An arginine-rich protein surface poses a double problem for a binder: charges must be paired in competition with water, while the nonpolar patches between them must be covered by side chains of a suitable shape. Here the surface belonged to an ATPase from Burkholderiaceae, possibly a single domain of the protein, and the partner was an 88-residue minibinder. All structures and binding effects described here were computed, and however plausible, they are predictions rather than measurements.

Target sequence: MRRKLHEPTVCPGCGAVFSAGRWQWIARPDGARERQCGACRRSAEKMPAGYLHIDGPFAAEHWTELLQLLRSREEQARTAHPMQRIMSIDTDGGATVITTTDVHLARNLGSALKSAYRGSLDLKYSPDAQLVRAHWRR

Starting binder sequence: QNKSLDELGKEFMEKMEEAKKERDYAKLRRILKDVARELLAQFGNRFDKDEYEYLKFFANQDDDEEDDELFDPETYMDIVMEFMERIQ

Here is the predicted structure of the unmutated complex.
């Protein structure tokens, strides 16, 4: 049974506030209840909603530059959308897998790579699992 | 169901602007789900598999589900508008 989230509620882990039907970065209101937000919960439980796979010779050679873009886009996304965060970045043999707490961040990051550096981007949604897998290759 | 895609887009934007003025983000969510359902019903065959599955993914979320806390209406609005423009 789903519980309705009280308004206002603050996440004690990150400080985001649920009010007006959405999470926001605003000052903690009087009377706010405390409850872990979905992003902090997914991070703690290692339950990603998004995967972004990155590989190819360009990606391996330019990884530091790509990571800077990805971190910048995460910061922009997180500022406007508190539940959109990178959970992990794991690189092995020139291939990287990024996990995110939110479906749209994985899509956004993949799209940012394609826009900035071309290459190929593939997106697959898994509706029953409520997740996305993005794969950018260059 | 004879609404053009352009008419649907205009109605969608008007409803979104009204809900934004009211600061009613739950209403924004309902409007977005309704548009996704209408797009599937009237224009479903124009979307590629990825777009169709995304719209289906969003349209079938229950309003009472626990994941309300992950909902972000502005992000969904941008994606839905992108899909509508592509099939125009």

In the starting model, binder helix 3 lay against target H104, L123, Y125 and P127, and helix 4 met H81, Q84 and H104. The acidic loop between these helices reached target R2, W23, G38, R41, R42 and M83. Each mutant was built on the best design so far, called the template, and compared with it.

The first mutant was D50→V, at a helix 3 aspartate that rested against target L123. Predicted binding was reduced. The complex could not be modelled with confidence, so no new contacts could be assigned. Valine might seem a natural partner for leucine, but it removed a charge and put a β-branched residue in a helix, and either could have been costly.

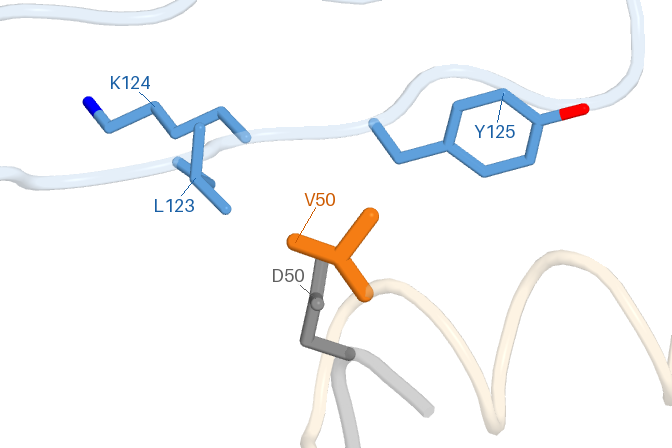
D50→V beside target L123, K124 and Y125, with the old side chain in gray, the new one in orange and target residues in blue. Only one of the repeated predictions is pictured each time, with dashes for its possible hydrogen bonds; the discussion ignores those that don't recur across predictions.

E69→D shortened a loop glutamate that formed a salt bridge with target R41, touched G38 and hydrogen-bonded through its backbone to W23. Predicted binding was essentially unchanged, and the starting design remained the template. The aspartate kept the W23 bond and lost the salt bridge, but gained a hydrogen bond to the G38 backbone, which may have compensated.

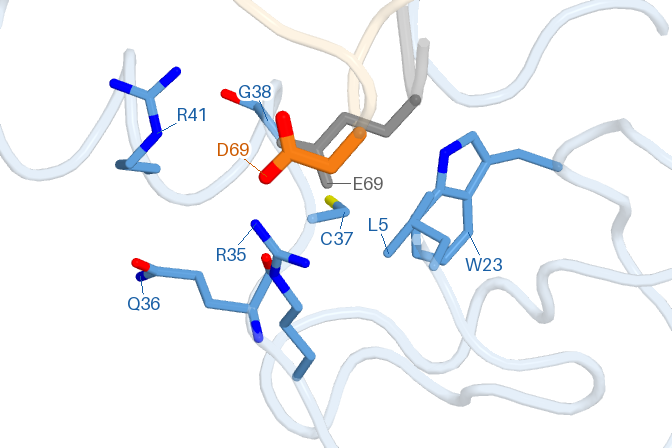
E69→D with target W23, G38, R41 and their neighbours.

E66→D made the same substitution at a loop residue that leaned on target R2. This mutant ranked about level with the template and was not kept. D66 had no lasting contact with the target, and binder D72 lost its hydrogen bond to target H81. Neither interaction appeared decisive in this setting.

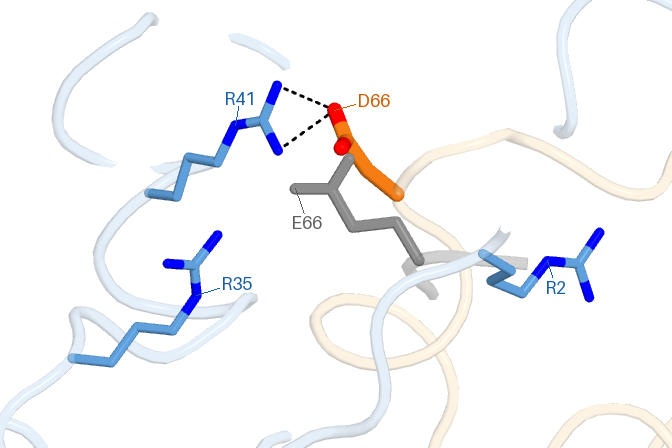
E66→D with target R2, R35 and R41.

Y54→D + E65→D altered two regions at once. Binder Y54, in helix 3, had hydrogen-bonded to target H104 and packed against H104 and Y125, while the backbone of E65 had bonded to target R2. The pair was computed to be unfavorable and gave no reliable binding geometry. Loss of the aromatic ring seemed the likelier cause, since a backbone bond need not depend on the side chain, but the two mutations were not separated.

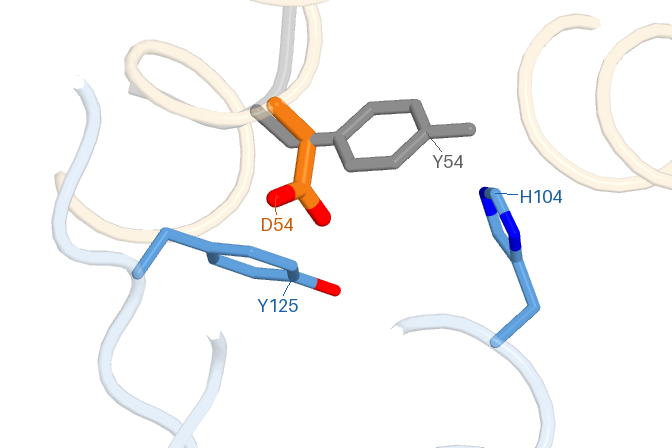
Y54→D laid onto the earlier design's pose, with target H104 and Y125.

In F57→L + D72→P, the binder gave up a phenylalanine that touched target P127 and an aspartate that lay against H81 and hydrogen-bonded to it. Predicted binding was weaker, and the binder's placement was uncertain. Leucine offers less flat surface, and proline cannot replace a carboxylate's hydrogen bond, so either mutation could have been responsible.

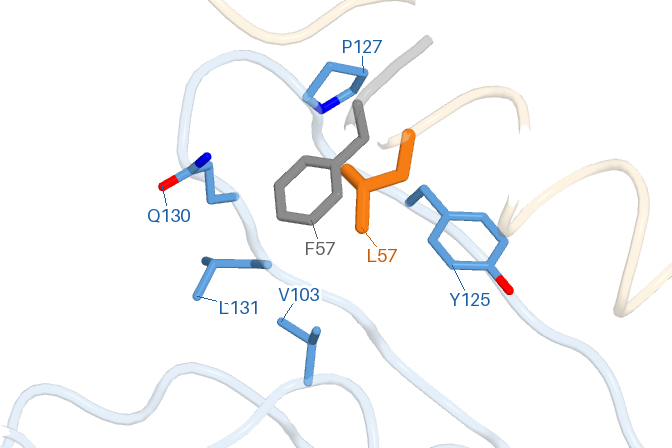
F57→L with target V103, Y125, P127 and Q130.

L70→F enlarged a loop residue that sat against target G38, R42 and M83. Predicted binding improved, and this mutant became the template. The ring retained those partners and also reached target A39, T101 and D102. Elsewhere, binder F57 moved from target P127 to H104, and E69 gained a hydrogen bond to W23. The phenylalanine probably filled more of a patch where small glycine and alanine residues left room beside methionine and the arginine's aliphatic stem.

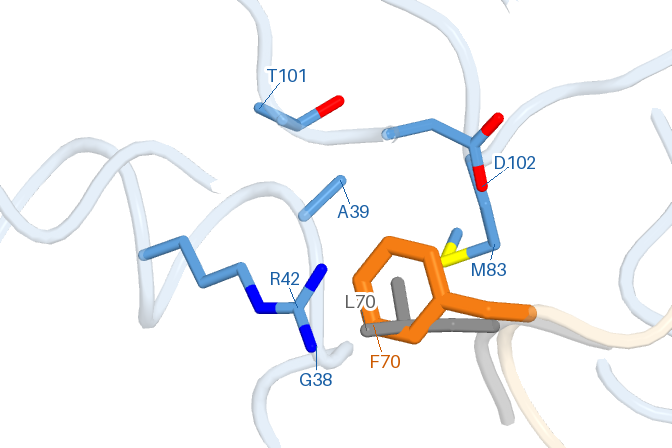
L70→F with target G38, A39, R42, M83, T101 and D102.

F70→Q then placed a flexible amide where that ring had spanned the patch. The mutant ranked worse. Q70 touched only target G38, the binder shifted, and E69 lost its hydrogen bonds to target W23 and G38. Binder F57 left H104 for S126, P127 and Q130. The order of phenylalanine, leucine and glutamine suggested that broad nonpolar coverage here helped seat the whole loop.

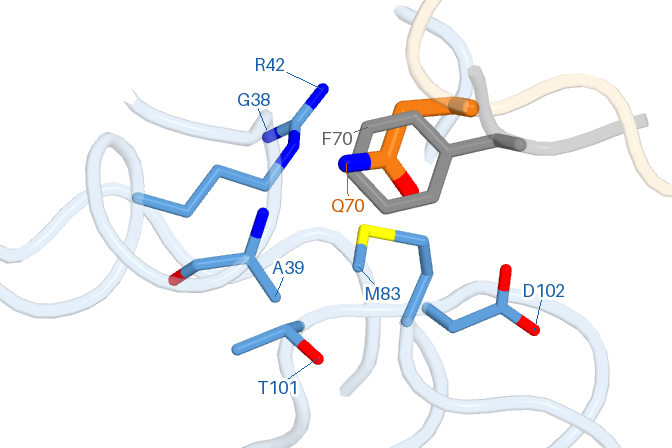
F70→Q with target G38, A39, R42, M83, T101 and D102.

E69→D was tried again, now beside F70. In this template the glutamate packed against target L5 and W23 and hydrogen-bonded to W23 and the G38 backbone. Predicted binding was reduced. The aspartate exchanged those contacts for salt bridges with target R35 and R41, and binder F57 again slipped off H104. The longer side chain apparently mattered once it was fitted against W23, which would explain why the same mutation had been neutral earlier.

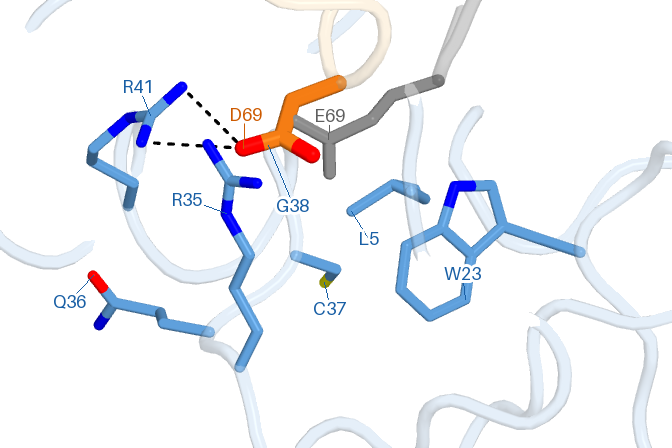
E69→D in the F70 background, with target L5, W23, R35, G38 and R41.

Y76→D replaced a helix 4 tyrosine that lay against target H104 and hydrogen-bonded to it. Predicted binding was much stronger, and the mutation joined F70 in the template. The aspartate kept both kinds of contact with H104 while the binder repositioned. Binder D67 gained a salt bridge with target K4, and E53 reached P127. In exchange, Y25 left target G21, D50 left L123, and Y54 lost its hydrogen bond to H104. A compact carboxylate may have suited the histidine and its basic surroundings better than a bulky phenol, although the contacts alone did not explain so large a gain.

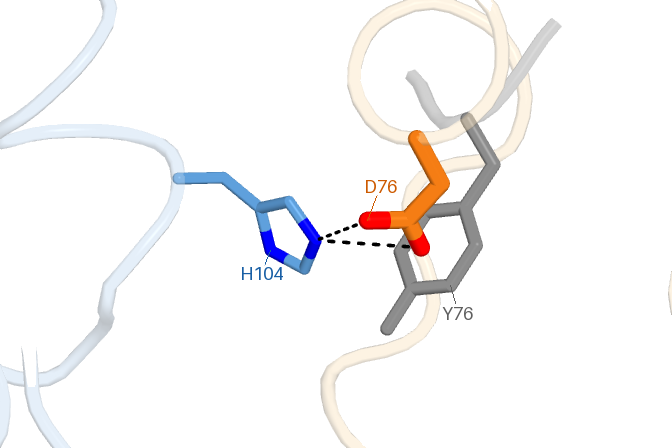
Y76→D beside target H104.

P73→A changed a proline at the start of helix 4 that had no steady contact with the target. The mutant ranked far worse. Alanine made no lasting contact either, but binder F70 lost a backbone hydrogen bond to target H104 while picking up T101. The effect was probably indirect, with proline's restricted backbone holding the neighbouring loop in shape.

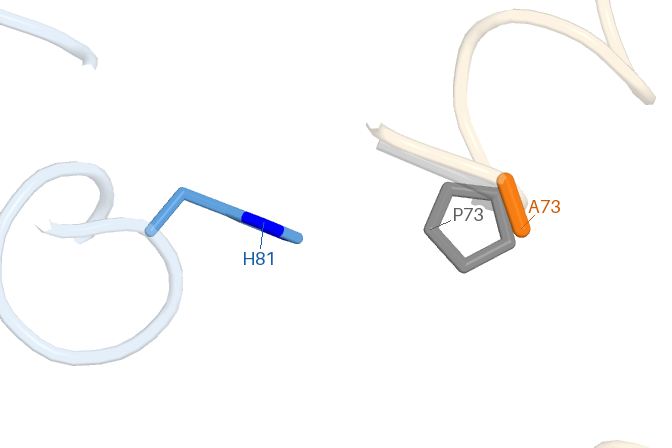
P73→A near target H81.

R30→D + I79→L combined a charge reversal in helix 2, at a residue with no persistent target contact, with a change to a helix 4 isoleucine that packed on target R107 and Y125. Predicted binding fell sharply, and no dependable pose emerged. The reversal might have disturbed the binder's own electrostatics, or leucine might have fitted poorly.

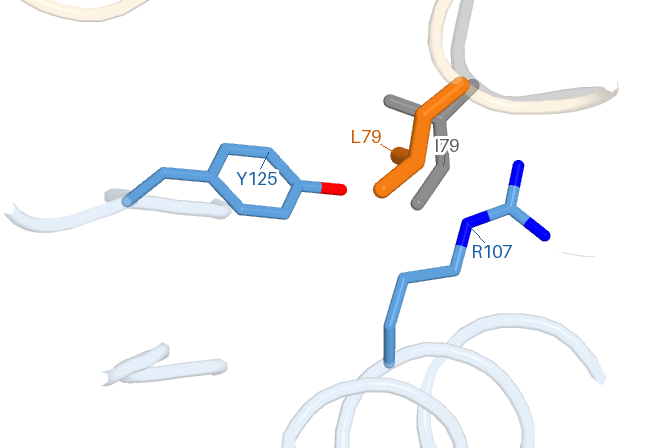
I79→L laid onto the earlier design's pose, with target R107 and Y125.

K27→D + I79→L paired the same replacement of the isoleucine with the reversal of another helix 2 charge, also without a regular target partner. This too was computed to be strongly unfavorable. D27 stayed clear of the target, L79 kept R107 but lost Y125, and the binder shifted, drawing E53 off target P127. The shared leucine was a reasonable suspect, but it was never tested alone, and both mutants also turned a basic residue acidic.

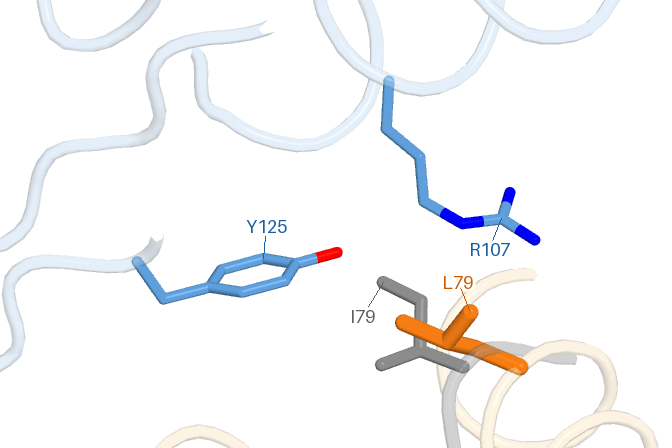
I79→L from the mutant that also carried K27→D, with target R107 and Y125.

D64→T removed a charge from a loop position that only grazed target K4. Predicted binding was greatly reduced. The threonine brushed target R2 instead, binder D67 lost its salt bridge with K4, and F70 lost its backbone bond to H104. A change in loop conformation seemed more likely than the loss of any direct contribution from D64.

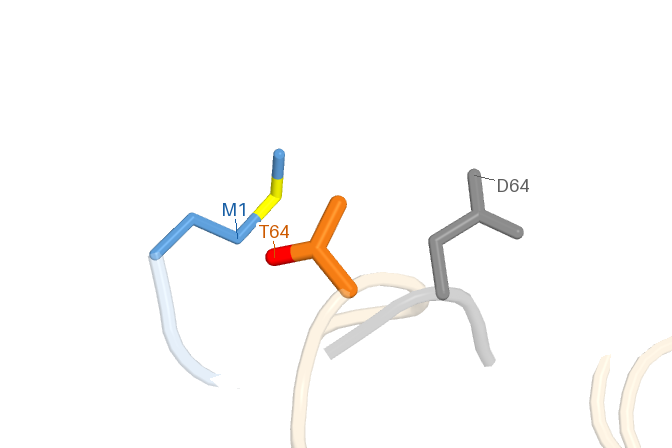
D64→T near target M1.

Y54→F + F70→N removed the hydroxyl from a tyrosine that now packed on target Y125, and replaced the ring that covered G38, A39, R42, M83 and D102. The mutant ranked much worse, with no trustworthy model of the complex. A penalty for polar asparagine would agree with the glutamine result, although a contribution from Y54→F could not be excluded.

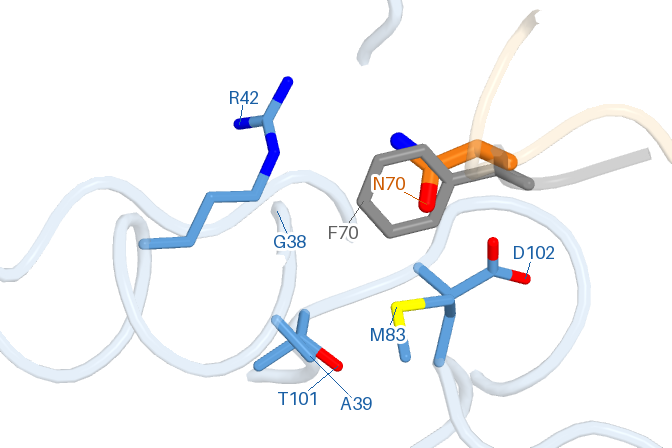
F70→N with target G38, A39, R42, M83, T101 and D102.

Y25→F removed the hydroxyl from a helix 2 tyrosine that rested on target R22. Predicted binding was far weaker. The phenylalanine lay against target G21 instead, and as the binder moved, E53 lost target P127 and D67 lost F18. The hydroxyl may have helped orient this edge of the binder, but it had shown no hydrogen bond to the target in the template, so the size of the penalty remained unexplained.

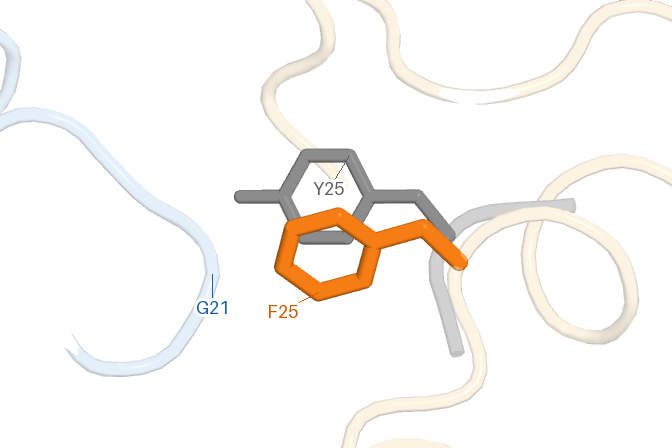
Y25→F beside target G21, with the old binder laid onto the new pose.

D62→P + D64→T changed two loop aspartates, the first lacking any steady target contact and the second just brushing K4. Predicted binding improved, and both mutations were kept. P62 lightly touched target Q130, and T64 made no lasting contact. The binder settled into a new position, where its R23 formed a salt bridge with target E7 and packed on A20, and Y25 hydrogen-bonded to the G21 backbone. Contacts from Y25 to target R22, E53 to P127 and Y54 to Y125 were lost. Because D64→T alone had been strongly unfavorable, the proline probably changed which loop shapes were accessible. Whether it needed the threonine was not tested.

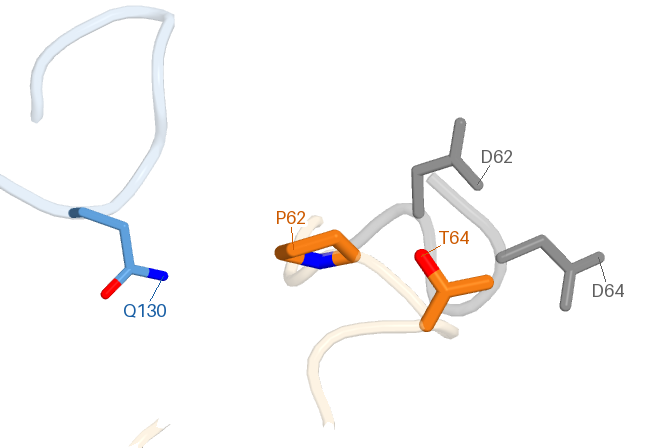
D62→P + D64→T near target Q130, with the old binder laid onto the new pose.

That mutant was the best design overall, carrying D62→P + D64→T + L70→F + Y76→D. It ranked far better than the start, and its interface was predicted with confidence.

Final binder sequence: QNKSLDELGKEFMEKMEEAKKERDYAKLRRILKDVARELLAQFGNRFDKDEYEYLKFFANQPDTEEDDEFFDPETDMDIVMEFMERIQ

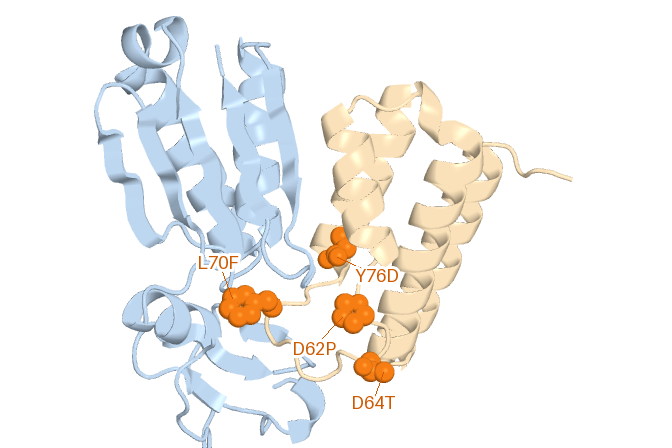
The final complex, with the target in pale blue, the binder in pale orange and side chains that differ from the start as orange spheres.

Taken together, the predictions favored a binder that surrounded target H104 and anchored a loop on the patch formed by G38, A39, R42, M83 and T101. For that patch, phenylalanine at binder position 70 was preferred to leucine or a polar amide. Beside it, glutamate at 69 had the reach to engage target W23, G38 and R41. At H104, aspartate at binder 76 was much preferred to tyrosine, with Y54, F58, T75 and I79 completing the enclosure. Binder F57 covered target V103, Y125 and V132, while D72 and T75 hydrogen-bonded to H81. The support for keeping Y54, F57, D72 and I79 came only from modelled contacts and paired mutations.

Around this core, the final model matched charges: binder D48 and D50 with target K114, E82 with R107, and R23 with E7. The predictions also favored tyrosine at binder 25, proline at 73, and proline at 62 together with threonine at 64. They argued against valine at 50, polar amides at 70, shortening E69 beside F70, introducing T64 alone, and assuming that a residue with little target contact was free to change.